# Side-chain edits in a minibinder against a Rhodobacterales DUF6314 protein

The surface covered by the binder consisted mostly of β-strands, with an exposed strand edge, a hydrophobic patch and loops bearing charged residues. It belongs to a DUF6314 family protein from Rhodobacterales, possibly shown here as a single domain.

Target sequence: MTRTPEDFVGRWSLQRTIRDQLNGQHGALAGNATFTQVDATRLTYDETGTLTLENGVHLEATRQYLWTFSPDLVTVTFSDGGLFHQFVPSDHAIGTDHPCGGDFYKVRYDFTTWPRWTAVWTVTGPRKNYVSTSIYAPMPSPP

Starting binder, 91 residues: EEERLLAEVDKEKIERIRNNLRKLAKYVEGATAEENDNGELVFDYRDDDDYFELKISENGDMTLSDKGGDVFVPLELFLDRAFSLDFEFRQ

In silico complex, binder last:
């Protein structure tokens, strides 16, 4: 099944866990993500949620991307236009590796349980070794 | 009354955390800490790998703008230092 911009447009509940395997610490985020259509092929991704650290610290976290759809490829860019990664929007998608400084980012998307879907990031580097798992489910519109 | 006293303790803790972030900005390359027109302390950090902005208001609300793909590790380290200094100075 190939996912289209229409499949993503709207508001999603977001649950994220972050496990830092190098330092043995954990984080969790609970919030939402919104895809807003800019034009026929581009969606803005806006994420907001409460990030909770193991020491009990809570903070409101935001993150923004642009998703650009071509016939068989999604290109994800940072808000400044820099390339983040690309993936084929099919049942199991592996994004292109993203090097950043000495670090490497790898992502796996799973759309097989649509409309619930996941993104799993593995980040490795000289001082980093963590896995981030994000679970998305559709939300009703706010009243 | 009890609510007013609890609010006063929270204000002191919040101001210590804000001051610790100001101190961290002096020692950490790529970090700045400046107060904006709304009274929020803006801690901005950027290096080759990571880029984020952390705001903390006078009432303790904290907002993170994650501008890289990978800020969890430095964020956690800076926050651990900021909160740890509060507990070390309570003597």

All structures and binding effects below are computed estimates that only experiments could confirm. Each variant was built on and compared with the baseline, the best design up to that point. All edits were in the binder.

## The binder's loops and strand 4

D49T+K67V ranked far lower than the starting design and could not be placed reliably. Binder Asp49 had formed a salt bridge with target Arg127 and a hydrogen bond to the target's Gly102 backbone, while Lys67 only grazed target Phe78. Losing the carboxylate may have mattered, but neither edit was tested alone.

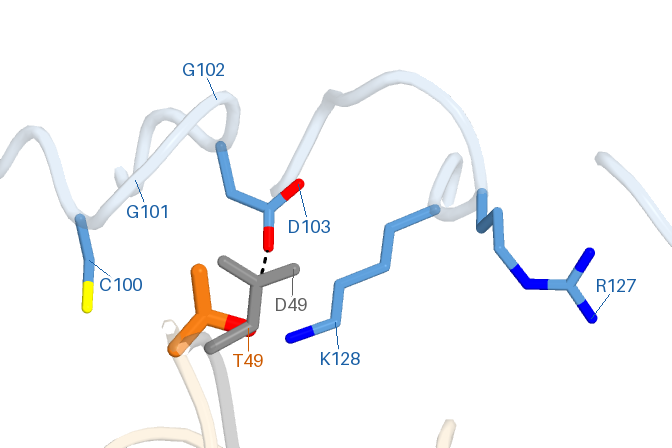
D49T near target Gly102, Asp103 and Arg127, with the old side chain gray, the new one orange and target residues blue. In every panel, a dashed line is a polar contact in that particular model; the text counts only contacts that most of the models share.

Predicted binding was sharply reduced by D70N+F72S, which left the pose uncertain. Binder Asp70 had rested against target Tyr130, and Phe72, in helix 2, against target Ile18, Gly27 and Leu53. A small, polar serine probably could not cover that nonpolar surface.

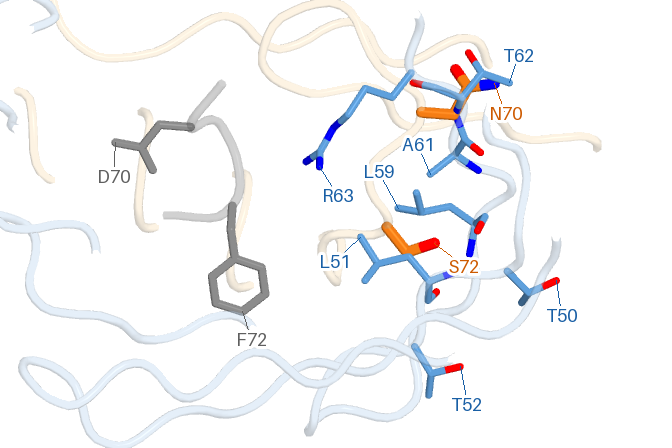
D70N+F72S laid onto the earlier pose, with target Leu51, Leu59 and Ala61.

D66I outperformed the starting design in silico and became the baseline. Position 66, in strand 4, kept its backbone hydrogen bond with target Thr62 but exchanged a salt bridge to target Arg63 for packing against that residue. Isoleucine favors strands and may suit the arginine's aliphatic stem. Binder Leu75 also gained contact with target Leu59.

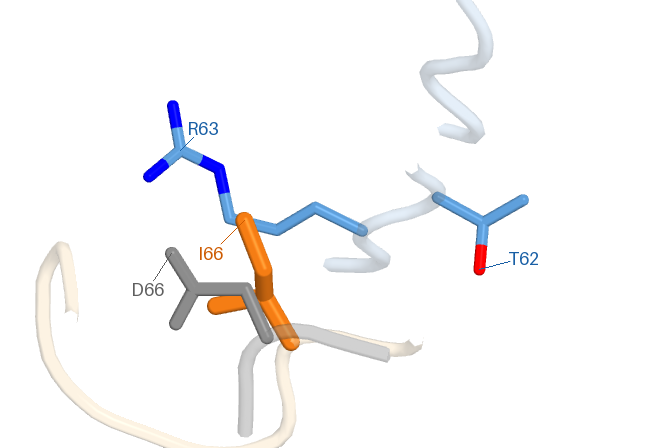
D66I beside target Thr62 and Arg63.

T63Y+L79W scored far below the baseline, with no dependable pose. Binder Thr63 had lain against target Glu60, and Leu79, in helix 2, against target Leu59. Either large aromatic replacement could have crowded the interface.

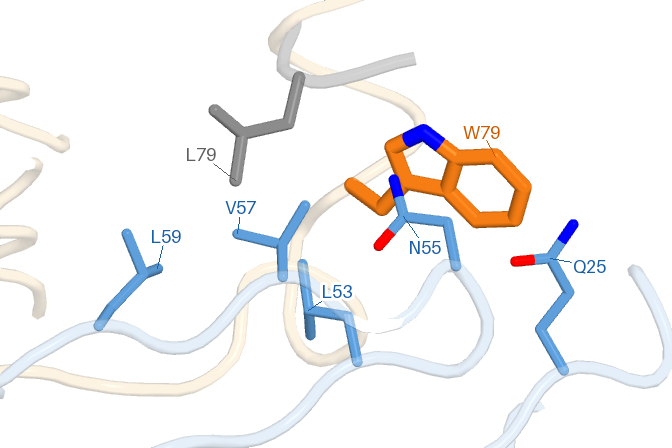
L79W laid onto the earlier pose, near target Leu53, Val57 and Leu59.

L64I ranked worse. This strand 4 position retained its backbone bonds with target Glu60 and Thr62 and its contact with Ala61, but lost target Leu59. Branching closer to the backbone may have fitted less well in this setting.

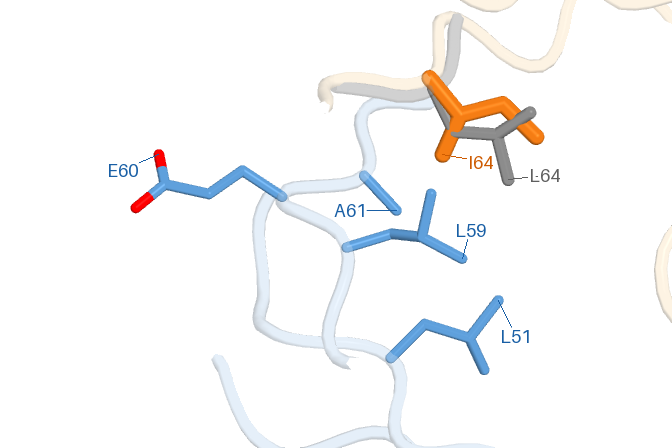
L64I with target Leu59, Glu60 and Ala61.

With L5S+G69P, predicted binding improved, and both edits were carried forward. Binder position 5 made no lasting contact before or after. Loop residue Gly69 had only brushed the target, whereas Pro69 nestled against target Phe78, Phe84 and Tyr105, its backbone hydrogen-bonding to target Arg63 and Tyr65. Proline probably filled this aromatic pocket while stiffening the loop, though it was not tested separately.

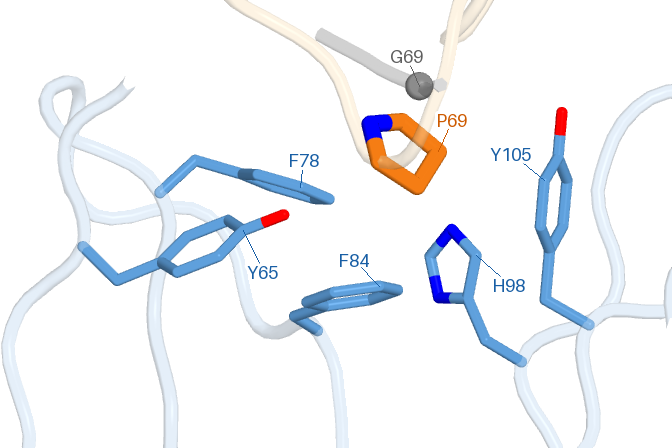
G69P among target Tyr65, Phe78, Phe84 and Tyr105.

## Helix 2 and the neighboring strand

D49E+L64Q+D70N+F72V underperformed heavily in silico, and its placement was unresolved. Binder Asp49 and Asp70 had been hydrogen-bonded to target His98 and Tyr130, respectively. Making Leu64 polar and shrinking Phe72 plausibly weakened two hydrophobic contacts at once.

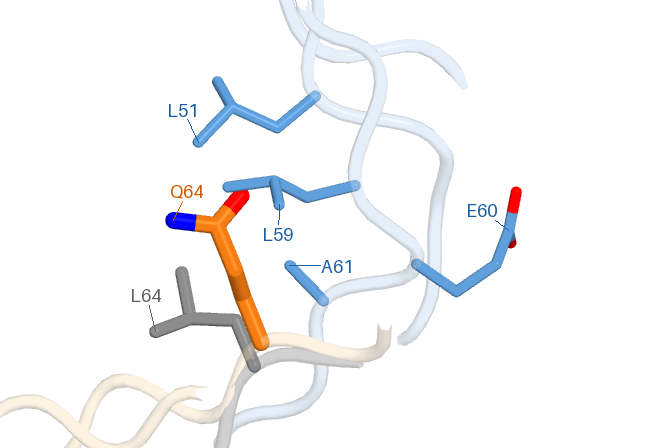
L64Q laid onto the earlier pose, near target Leu59 and Ala61.

K67A+E76R ranked lower than the baseline. Binder Arg76, in helix 2, removed a like-charge pairing with target Asp20, hydrogen-bonded to target Gln25 and reached target Leu53. Ala67 lost only a faint contact with target Phe78, so the contacts did not explain the decline.

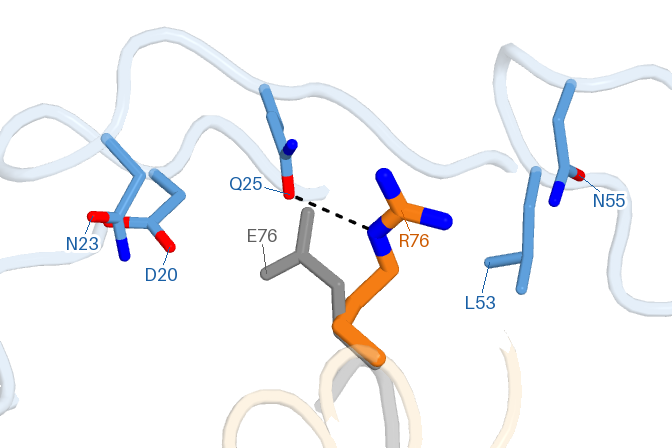
E76R near target Asp20, Gln25 and Leu53.

S65Q+L79I scored above the baseline and replaced it. Binder Gln65 lightly touched target Thr62 and Gln64, where serine had brushed only Thr62. Position 79 shifted from target Leu59 to Leu53 and Val57, possibly seating helix 2 better on the hydrophobic patch, although either edit could have contributed.

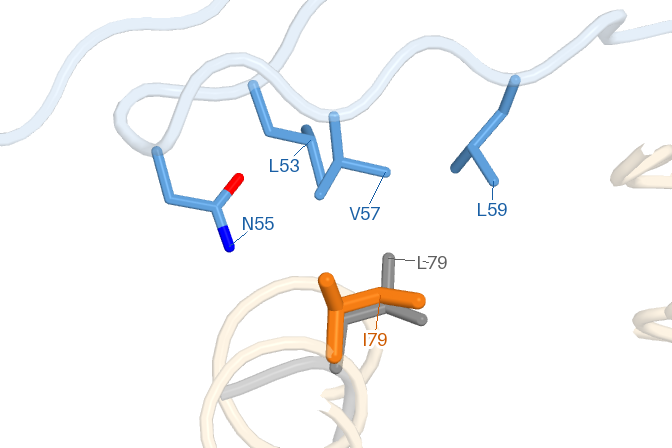
L79I with target Leu53, Val57 and Leu59.

L64W+D70M greatly reduced predicted binding and gave no trustworthy pose. Tryptophan may have been too large for binder Leu64's place against target Leu59 and Ala61, and methionine could not reproduce Asp70's hydrogen bond to target Tyr130.

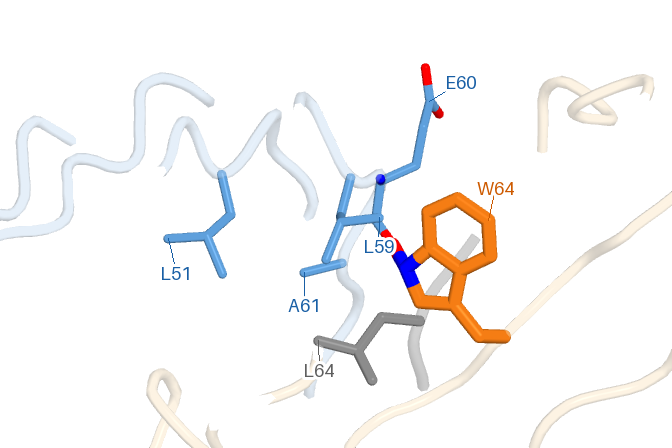
L64W near target Leu59, Glu60 and Ala61.

L64E+P69K+E76I+I79V ranked far worse, again without a reliable placement. Charges replaced binder Leu64 at the strand edge and Pro69 in the aromatic pocket, where burying them would probably be costly. Helix 2 also lost Glu76, which had touched target Gln25, and was given a shorter side chain at position 79, facing target Leu53 and Val57.

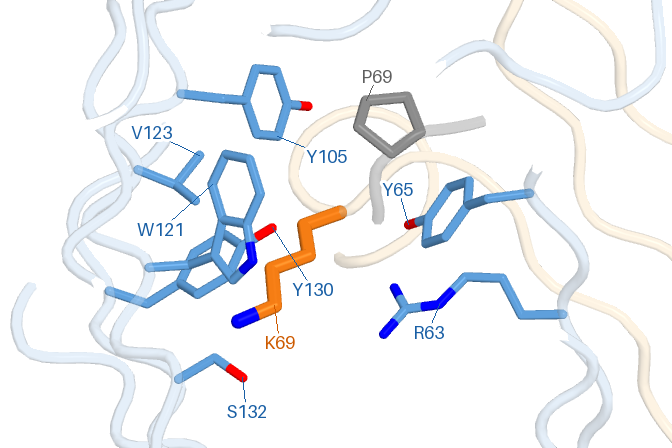
P69K laid onto the earlier pose, near target Arg63, Tyr65 and Tyr105.

## The interface rim and the binder's outer surface

E2P+D44K+D49S+K67Y ranked higher, and all four edits entered the baseline. Binder positions 2 and 44 stayed off the interface, and Tyr67 skimmed target Phe78 as lysine had. Ser49 kept contact with target Cys100 and traded a hydrogen bond to His98 for bonds to target Asp103, Tyr105 and Lys128. A small hydroxyl may suit this mixed-charge site, but it was not isolated, and the earlier threonine variant cautions against generalizing. Binder Gln65 also gained a hydrogen bond to target Thr62.

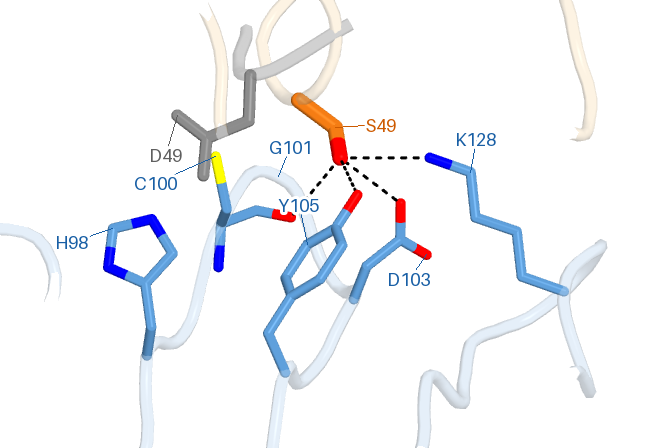
D49S with target Cys100, Asp103, Tyr105 and Lys128.

Predicted binding was essentially unchanged by Y27H+D48E, which was not retained. Binder position 27, in helix 1, had no steady contact either way. The longer Glu48 settled against target Gly101, which aspartate had only grazed, without evident benefit.

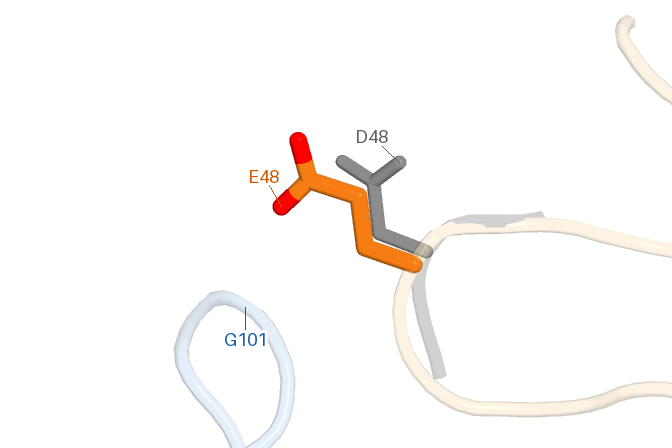
D48E beside target Gly101.

P74K+L75R scored below the baseline. In helix 2, binder Lys74 brought a positive charge near target Lys128, which proline had lightly touched, and position 75 moved from target Leu59 to Leu53. Binder Phe72 also lost contact with target Gly27. Repulsion and a charge on the hydrophobic patch were both plausible causes.

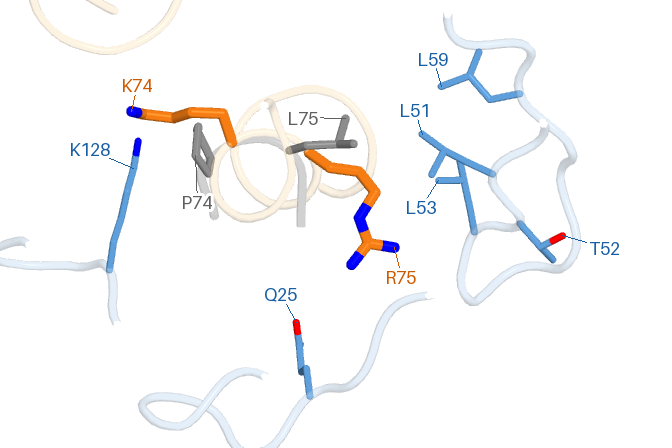
P74K+L75R with target Leu53, Leu59 and Lys128.

M62L+T63K ranked level with the baseline and was set aside. Binder Leu62 preserved methionine's contact with target Leu59 and backbone bond with Glu60, while position 63 remained marginal. Binder Leu64 and Leu75 both lost target Leu59 at no apparent net cost, so that loss alone may not explain the L64I result.

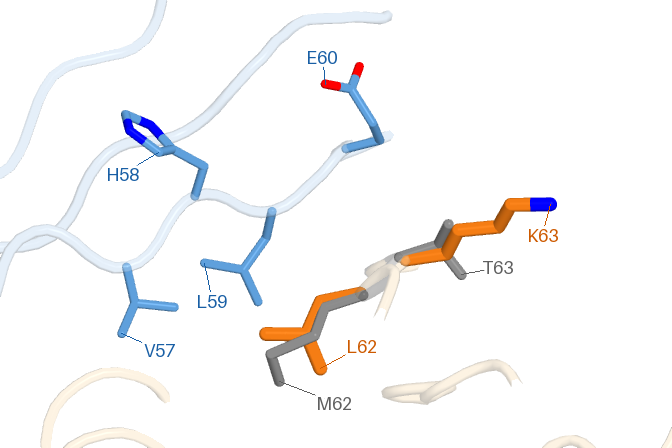
M62L+T63K along target Val57, Leu59 and Glu60.

E3P left predicted binding about the same and was not adopted. Neither glutamate nor proline engaged the target from this loop near the binder's N-terminus.

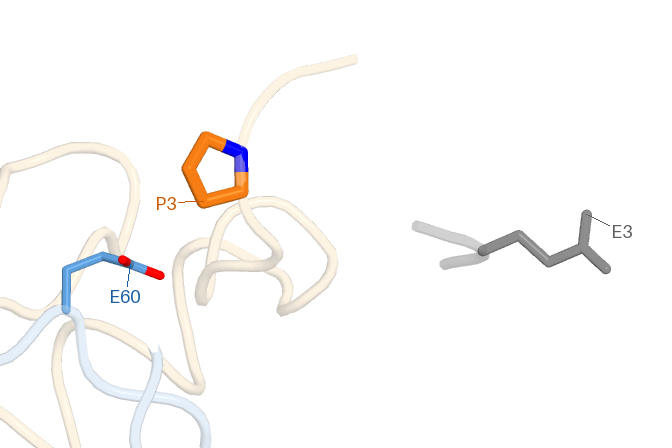
E3P with target Glu60, the old binder laid onto the new pose.

## The aromatic pocket, hydrophobic patch and strand edge

Q65K+P69F+F83M+S84D underperformed the baseline in silico. Binder Phe69 reached target Trp121 and kept Phe84 and Tyr105, but lost Phe78, His98 and the backbone bond to Arg63, suggesting a poorer fit than proline. Lys65 lost the hydrogen bond to target Thr62, and Ser49 lost those to target Tyr105 and Lys128. Met83 still met target Val57, and position 84 stayed clear of the interface.

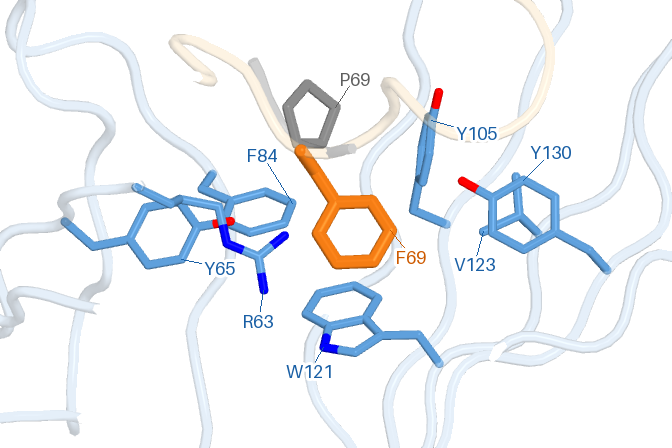
P69F among target Arg63, Phe84, Tyr105 and Trp121.

S49R+L64I+F72L+F83Y scored on a par with the baseline, which was kept. Binder Arg49 lay against target Gly101 and Asp103 without serine's hydrogen bonds, and Leu72 retained only target Ile18. Ile64 this time held target Leu59, and Tyr83 maintained the contact with target Val57. The contacts did not explain why the losses were tolerated.

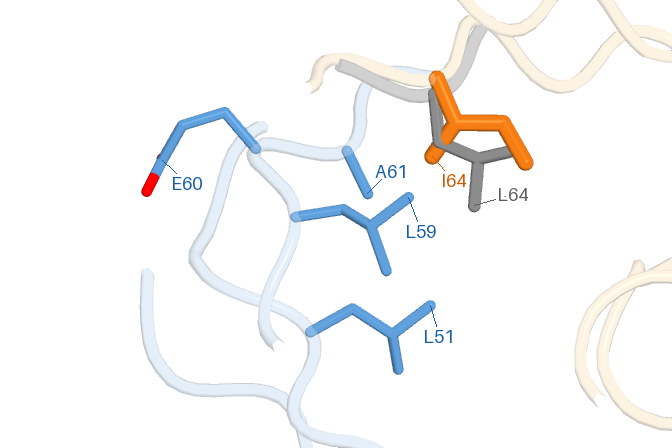
L64I beside target Leu59, Glu60 and Ala61.

For I66K+F83S, predicted binding was reduced. Binder Lys66 formed a salt bridge with target Glu47 but sat near the like charges of target Arg16 and Arg63. Ser83 exchanged nonpolar contact with target Val57 for a hydrogen bond to target Asn55. The new polar bonds apparently did not offset the repulsion or the lost packing.

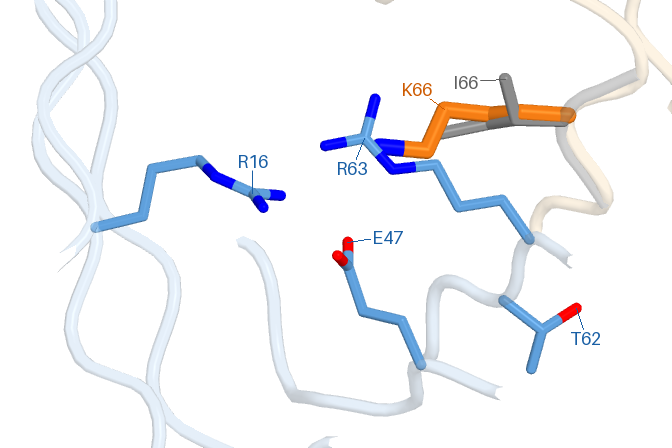
I66K with target Arg16, Glu47 and Arg63.

## What the target asks of a binder

The best design carried E2P+L5S+D44K+D49S+S65Q+D66I+K67Y+G69P+L79I. It ranked far higher than the starting design, and its interface was predicted with confidence.

Final binder: EPERSLAEVDKEKIERIRNNLRKLAKYVEGATAEENDNGELVFKYRDDSDYFELKISENGDMTLQIYGPDVFVPLELFIDRAFSLDFEFRQ

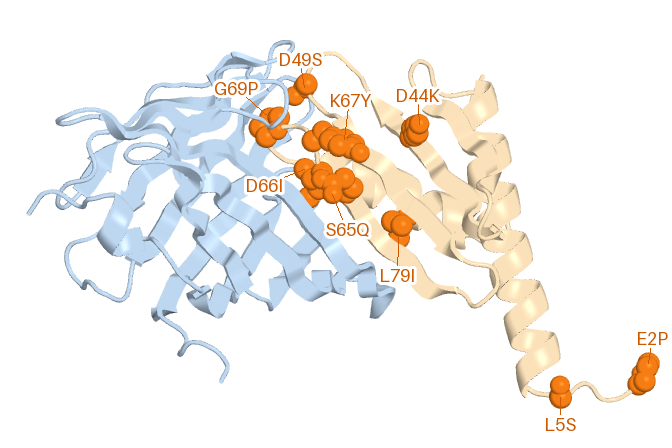
The final complex, with the target pale blue, the binder pale orange and side chains that differ from the start as orange spheres.

The predictions favored a binder strand paired through its backbone with target Glu60 and Thr62, carrying methionine or leucine at position 62, leucine at 64 and isoleucine at 66. That isoleucine, against target Arg63, was the only gain traced to a single edit. The target's aromatic pocket of Phe78, Phe84 and Tyr105 appeared best served by proline at binder position 69.

Along helix 2, the models favored nonpolar side chains: Phe72 against target Ile18, and Leu75, Ile79 and Phe83 over target Leu53, Val57 and Leu59. Among the polar contacts, binder Asp70 bonded to target Tyr130, and every variant replacing it fared far worse, though always alongside other edits. Ser49 linked target Asp103, Tyr105 and Lys128 but appeared replaceable.

The predictions argued against polar or very bulky residues at binder position 64, small ones at 72, tryptophan at 79, and positive charges at 66, 69, 74 or 75. These cautions all came from combined edits, so each remains an inference.